An extended strand poses a double chemical problem: its backbone needs hydrogen-bond partners, while the nonpolar side chains around it need shelter from water. Here the strand belongs to a nitrilase-related carbon-nitrogen hydrolase from Actinomycetes, and the partner is a 78-residue minibinder. All structures and effects on binding described here come from computational prediction, not laboratory measurement.

Target: MGENLVVAAVQPRVLDGDVEANVASHAESIISADARLVVFPELSLTGYRVDAEPVDLAGDAVAELVRACAATRSVALAGAPVETPGGRFIAMVRVDAAGVTVAYRKTF

Starting binder: MEYIVPIKVIDEKDGNVSFNVDLILDREDGKYYVKSIKDKEPYPLEKASENTKKFFKEAVESILKFLETNPDIKLKPQ

Predicted complex (target, then binder):
């Protein structure tokens, strides 16, 4: 009746500072993984740079991820720096058909 | 009370290698284990390389957070 949770854990090839390229490759991985939950590493959307610009979670840059999750009925978790009124932090963001939100904060 | 989560690992950095491991949760000692198909025994995650520990600890946290927000989806014990 219920099926096991299928999880894919992806180690993508990350291009430092190239959010548009990283979003495109993450979207391809979401589609090809054929999993209910697709997990990417911390800072996977921007690369492992402390000076990376925060990703605008409501912006056009991440819209391709939303479309990929909608097409596959999946949830993705990806790493990005984000900025809120409370400050800037490294987060895992949740992507699904409804959009992108902060799932949890990463601390050192 | 032991739960096994099959995880498809996809490494796109090294020629798009993929393989499956079982992530073992809620074992008696409160530690996480991974087991590939070629292992006879589960391997404690805490003794893995730093890269492997970071990867699977992220996966654990992600899975737990996902289950919190999708209560219709449940892990099946083995």
């Amino acid at each position: 009746m219920g099926e096991n949770l299928v999880v894919a854990a992806v180690q993508p090839r990350v291009l430092d500072g190239d959010v548009e390229a990283n979003v495109a490759s993450h979207a391809e991985s979401i589609i090809s993984a054929d999993a209910r939950l697709v997990v990417f590493p911390e800072l996977s959307l921007t690369g492992y740079r402390v000076d990376a610009e925060p990703v605008d979670l409501a912006g056009d840059a991440v819209a391709e991820l939303v479309r990929a999750c909608a097409a596959t009925r999946s949830v993705a978790l990806a790493g990005a720096p984000v900025e809120t009124p409370g400050g800037r932090f490294i987060a895992m963001v949740r992507v699904d058909a409804a959009g992108v939100t902060v799932a949890y904060r990463k601390t050192f | 009370m032991e739960y096994i989560v099959p995880i498809k690992v996809i490494d796109e950095k090294d020629g798009n290698v993929s393989f499956n491991v079982d992530l073992i949760l809620d074992r008696e000692d409160g530690k996480y284990y991974v087991k590939s198909i070629k292992d006879k025994e589960p391997y404690p995650l805490e003794k893995a390389s730093e890269n492997t520990k970071k990867f699977f600890k992220e996966a654990v946290e992600s899975i737990l957070k996902f289950l919190e927000t999708n209560p219709d989806i449940k892990l099946k014990p083995q």

The binder's first strand pairs with target Val7 to Gln11, and its helix lies over target Val39 and Tyr104. Every swap is made in the binder and judged against the best design so far, the parent sequence.

Trial 1 combines p.Lys13His, p.Glu58Trp and p.Lys76Leu. The loop lysines touch target Arg13 and Gly2, respectively, and helical Glu58 bonds to target Tyr104 and Lys106. The predicted verdict is inconsequential, and the parent stays. Trp58 covers target Phe40, Pro41 and Met92, perhaps only compensating for the lost polar bonds.

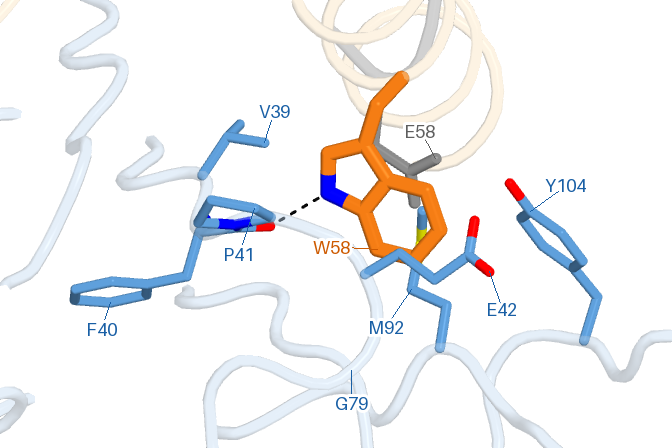
The p.Glu58Trp swap near target Phe40, Pro41 and Met92, with the old side chain gray, the new one orange and target residues blue. These views use one predicted model apiece and draw its polar contacts as dashes; the text follows the consensus of the predictions, so the two can differ.

Trial 2 pairs p.Ser62Asn with p.Asn70Gln. Helical Ser62 contacts target Val39 and hydrogen-bonds to Tyr104, while Asn70 grazes target Arg94. The variant keeps its predicted affinity and is not adopted. Asn62 bonds to target Tyr104 and Lys106, and Gln70 to Arg94, but binder Glu58 loses its salt bridge, a possibly even trade.

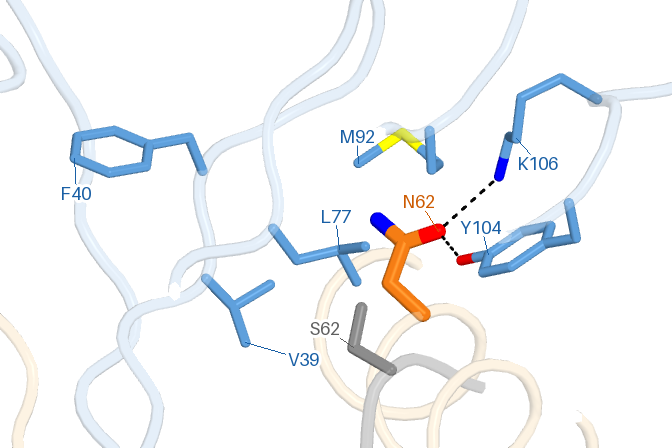
The p.Ser62Asn swap beside target Tyr104 and Lys106.

Trial 3 introduces p.Ile7Val, p.Asp11Ser and p.Ser62Asp. The two strand residues only brush the target, and Ser62 meets target Val39 and Tyr104. The set helps predicted binding and becomes the parent sequence. Asp62 retains those contacts and takes over the salt bridge to target Lys106 from binder Glu58. That pairing may contribute, but no swap is isolated.

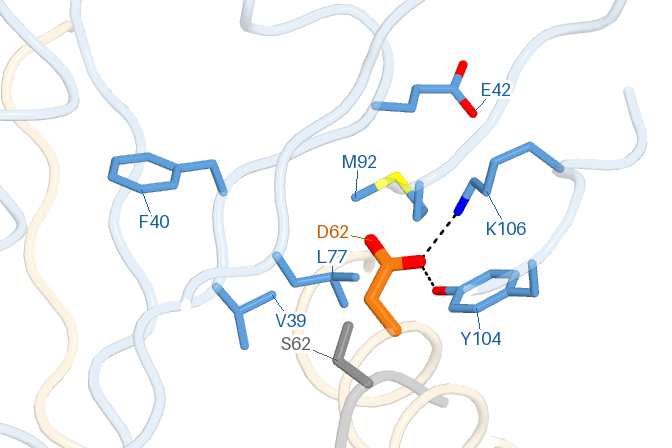
The p.Ser62Asp swap beside target Val39, Tyr104 and Lys106.

Trial 4 makes p.Lys8Met, p.Phe55Asn and p.Glu58Asp. Lys8 pairs with the target strand and forms a salt bridge to Asp34, while helical Phe55 and Glu58 rest on target Gln11 and Pro41, respectively. These swaps leave modelled binding about where it was and are dropped. Side-chain contacts thin out, but Met8 preserves the backbone pairing, which may matter more.

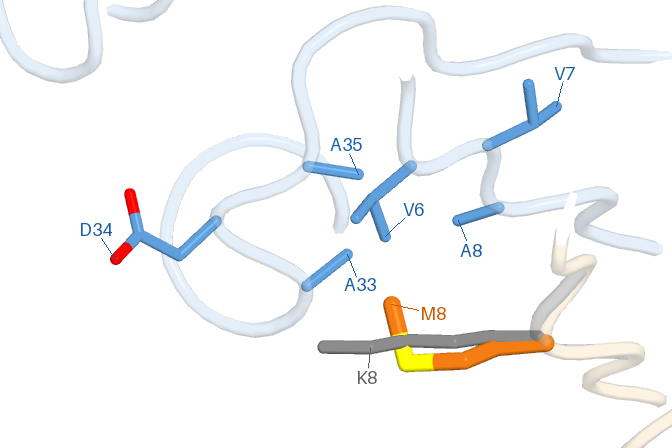
The p.Lys8Met swap near target Val7, Ala8 and Asp34.

Trial 5 tests p.Lys13Leu, at a loop position touching target Gln11. The computed verdict is beneficial, and the swap is carried forward. Leu13 lies against both target Gln11 and Arg13. It plausibly covers their aliphatic stems without bringing a positive charge near the arginine.

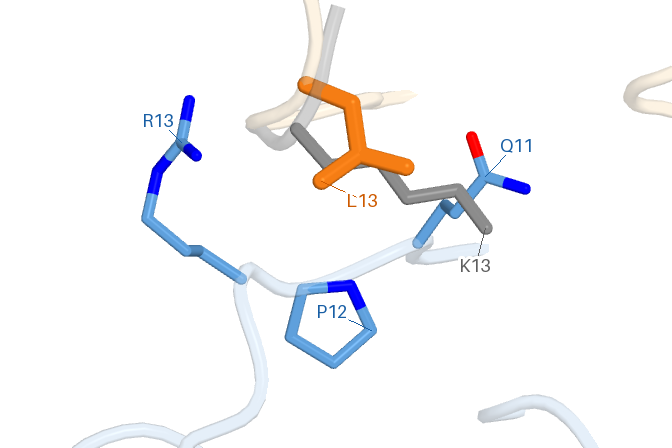
The p.Lys13Leu swap beside target Gln11 and Arg13.

Trial 6 tests p.Pro77Ile, near the C-terminus and without lasting target contact. The variant loses predicted affinity and is discarded. Ile77 also makes no stable contact, so direct interactions offer no explanation, although a backbone bond between binder Pro6 and target Val7 disappears.

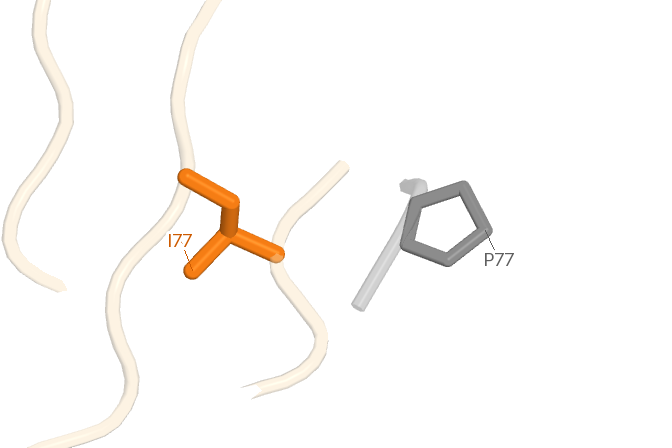
The p.Pro77Ile swap, with the old binder laid onto the new pose and no target residue close enough to draw.

Trial 7 joins p.Lys65Asn and p.Leu75Phe. Helical Lys65 leans on target Tyr104, and Leu75 in the tail on target Leu5. The pair hinders modelled binding and is rejected. Asn65 still meets the tyrosine, but Phe75 leaves target Leu5 and merely skims Glu3, suggesting a cost in nonpolar packing.

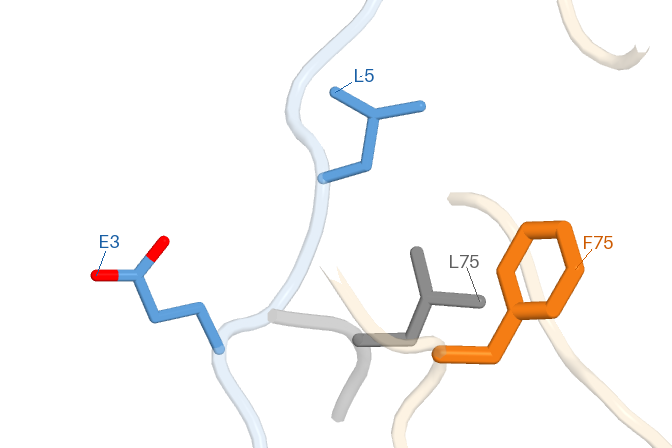
The p.Leu75Phe swap near target Glu3 and Leu5.

Trial 8 applies p.Lys8Arg, p.Glu58Ser and p.Asp62Leu. Lys8 bonds to the backbone of target Ala33 and Asp34, and both acids pair with target Lys106. The swaps shift predicted binding very unfavorably and are not kept. Arg8 maintains strand pairing, Ser58 loses contact, and Leu62 meets target Val39 and Leu77. Removing both partners of Lys106 may contribute.

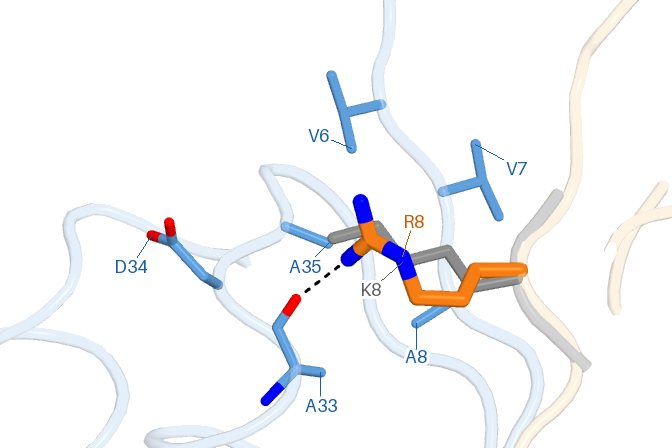
The p.Lys8Arg swap near target Val7, Ala33 and Asp34.

Trial 9 makes p.Asp62Leu alone, replacing the residue that touches target Val39 and bonds to Tyr104 and Lys106. The predicted verdict is strongly detrimental, so the parent stands. Leu62 contacts target Val39, Met92 and Tyr104, while binder Val5 and Lys76 lose their hold on the target's N-terminal segment. In this particular parent, the new packing apparently cannot offset the losses.

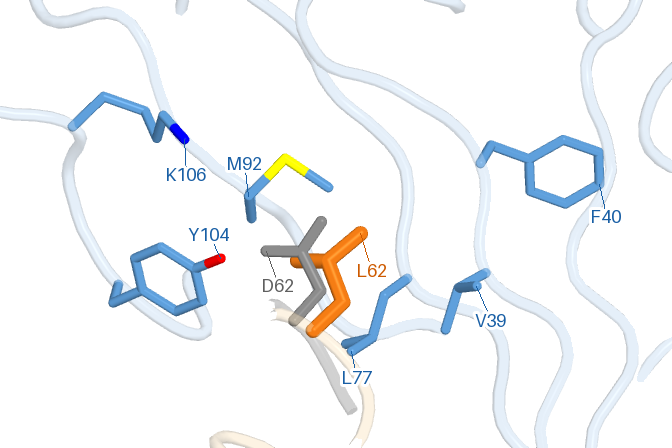
The p.Asp62Leu swap among target Val39, Met92, Tyr104 and Lys106.

Trial 10 combines p.Lys47Ser in a loop with p.Asn51Asp in the helix, neither position having a persistent target contact. The variant gains predicted affinity and becomes the parent sequence. Asp51 only grazes target Gln11, while distant binder Lys74 gains backbone pairing with target Glu3. Local contacts do not explain the gain.

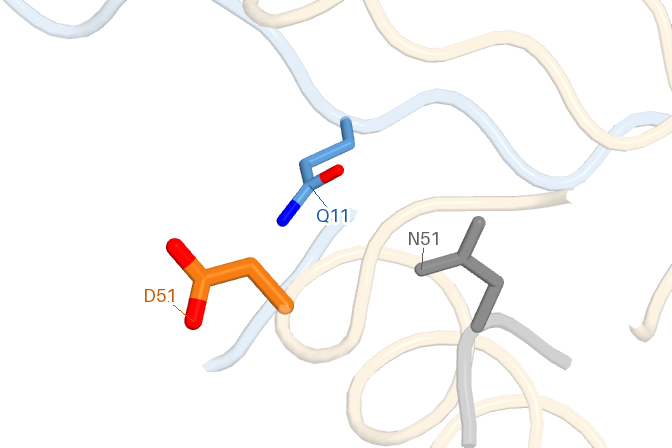
The p.Asn51Asp swap near target Gln11, with the old binder laid onto the new pose.

Trial 11 introduces p.Lys8Phe and p.Lys65Phe. Lys8 pairs with target Val7 and Ala9, and Lys65 rests on target Tyr104. The swaps hinder computed binding and are dropped. Phe8 adds contact with target Ala8, and Phe65 with Leu77 and Ala103, but binder Pro6 loses its backbone bond. The rings may disturb the strand's seating.

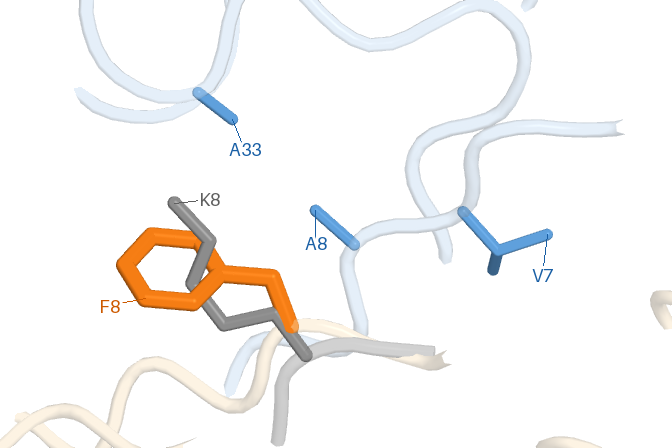
The p.Lys8Phe swap near target Val7, Ala8 and Ala33.

Trial 12 pairs p.Ile10Met with p.Phe55Ile. Ile10 makes backbone bonds to target Ala9 and Gln11, and Phe55 now spans target Ala9 to Gln11 and Pro41. Predicted binding shifts unfavorably, and the parent is retained. Met10 reaches target Ser32 and Ala33, but Ile55 touches only Gln11, so the ring's broad coverage may be missed in this parent.

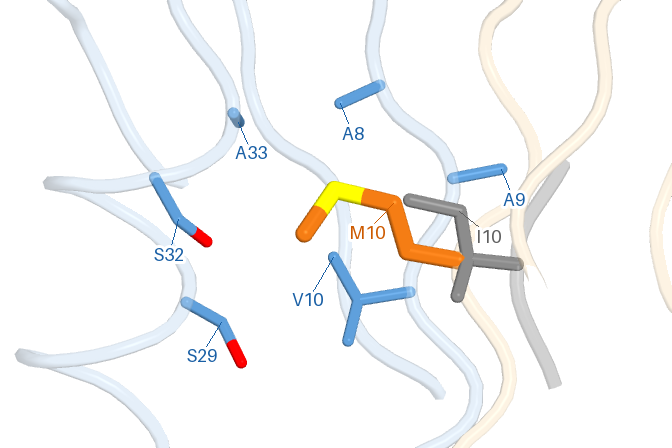
The p.Ile10Met swap near target Val10, Ser32 and Ala33.

Trial 13 makes p.Leu13Lys and p.Asp62Asn. Leu13 covers target Gln11 and Arg13, and Asp62 bonds to target Tyr104 and Lys106. The modelled verdict is strongly detrimental, and neither is kept. Lys13 loses the arginine contact and Asn62 the salt bridge. Reversing the gain of trial 5 probably accounts for part of the decline.

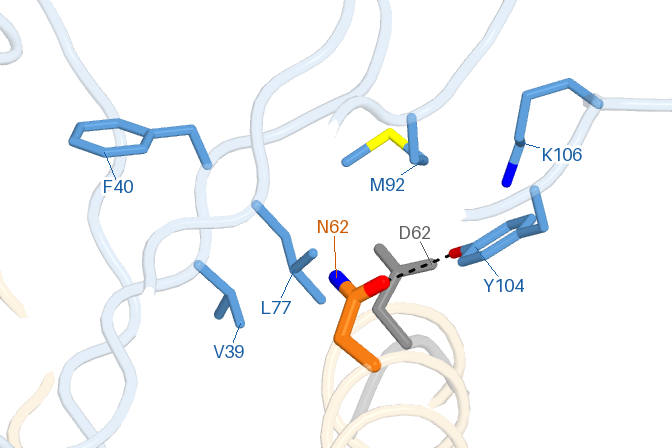
The p.Asp62Asn swap beside target Tyr104 and Lys106.

Trial 14 joins p.Glu12Gln and p.Phe55Leu. Loop residue Glu12 contacts target Gln11 to Arg13, next to the patch under Phe55. The variant loses much predicted affinity and is rejected. Gln12 trades its bonds to target Arg13 for one to Ser29, and Leu55 touches only Gln11. Either lost charge or reduced packing could be responsible.

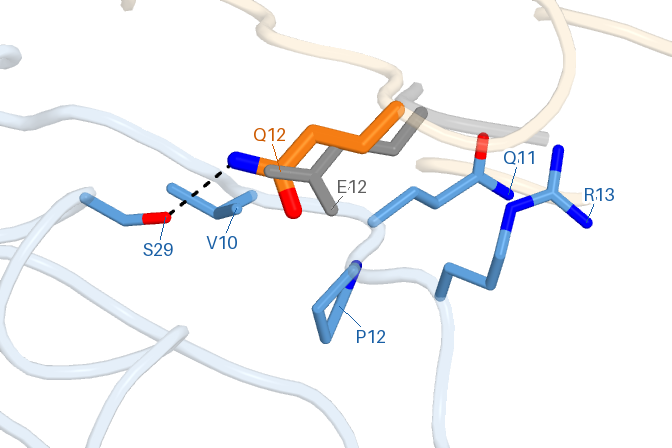
The p.Glu12Gln swap near target Pro12, Arg13 and Ser29.

Trial 15 repeats p.Glu12Gln and p.Phe55Leu with p.Val9Asn, at a strand position that brushes target Ala9. The set greatly hinders predicted binding and is discarded. Asn9 remains marginal, and Leu55 scarcely reaches target Gln11. Gln12 keeps the bonds to target Arg13 this time, so their loss is unlikely to explain both declines.

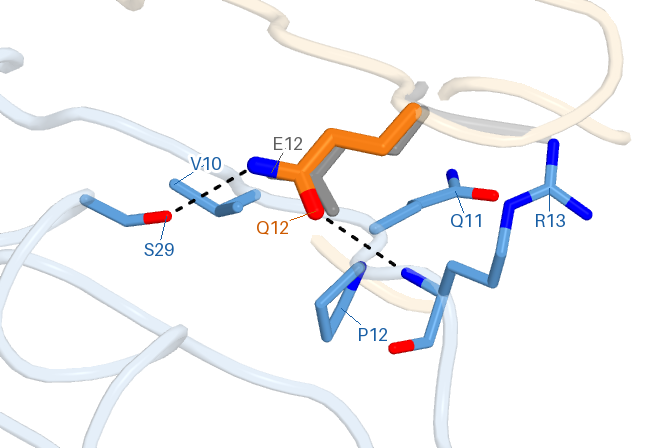
The p.Glu12Gln swap near target Gln11, Arg13 and Ser29.

Trial 16 combines p.Leu13Gly and p.Asp62Asn, again replacing the cover on target Gln11 and Arg13 and the partner of Lys106. Computed binding shifts very unfavorably, and the parent stays. Gly13 has no side chain to pack, and Asn62 forms no salt bridge. Their shares of the loss cannot be separated.

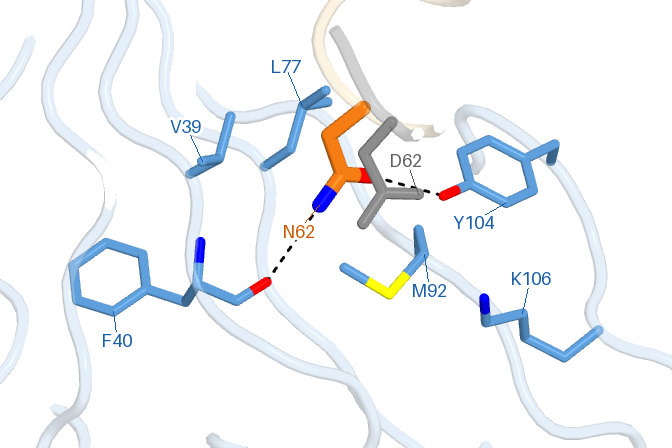
The p.Asp62Asn swap near target Val39, Tyr104 and Lys106.

Trial 17 pairs p.Asp62Leu with p.Ile73Val. Asp62 bonds to target Tyr104 and Lys106, and Ile73 in the tail touches target Glu3. The predicted verdict is beneficial, and both are adopted. Leu62 makes the same contacts as in trial 9, while Val73 settles on target Leu5. The salt bridge is thus dispensable here. The reversal could stem from Val73, the swaps of trial 10, or both.

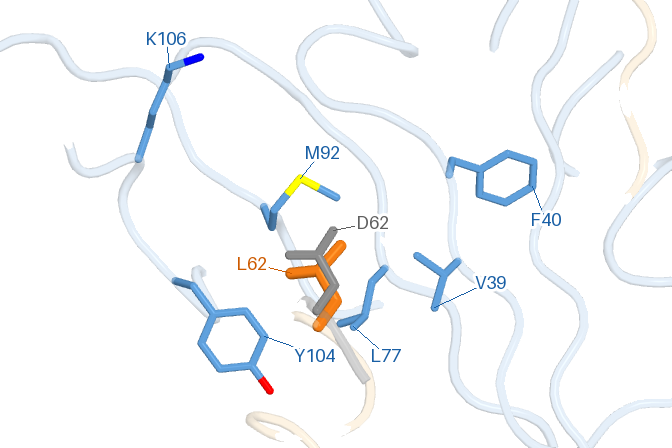
The p.Asp62Leu swap among target Val39, Met92 and Tyr104.

This variant is the best overall, predicted to bind far better than the start and with a confidently modelled interface. It carries p.Ile7Val, p.Asp11Ser, p.Lys13Leu, p.Lys47Ser, p.Asn51Asp, p.Ser62Leu and p.Ile73Val.

Final binder: MEYIVPVKVISELDGNVSFNVDLILDREDGKYYVKSIKDKEPYPLESASEDTKKFFKEAVELILKFLETNPDVKLKPQ

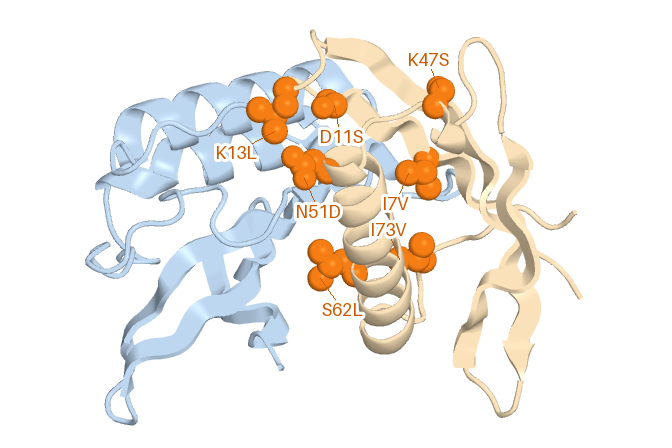
The final complex, with the target pale blue, the binder pale orange and side chains that differ from the start as orange spheres.

The predictions favor a binder whose positions 6, 8, 10 and 12 pair through the backbone with target Val7 to Gln11, followed by leucine at 13 against target Gln11 and Arg13. They favor retaining binder Glu12 and the Phe55 ring over target Ala9 to Gln11 and Pro41, although neither is tested alone and an earlier parent tolerates Asn55. Binder position 62 depends on context: aspartate suits target Tyr104 and Lys106, whereas leucine over Val39 and Met92 is favored only alongside Ser47, Asp51 and Val73. The tail appears best with aliphatic residues at 73 and 75 against target Leu5, and proline at 77. The models disfavor lysine at 13 and, within combined swaps, glycine there or phenylalanine at 8, 65 and 75.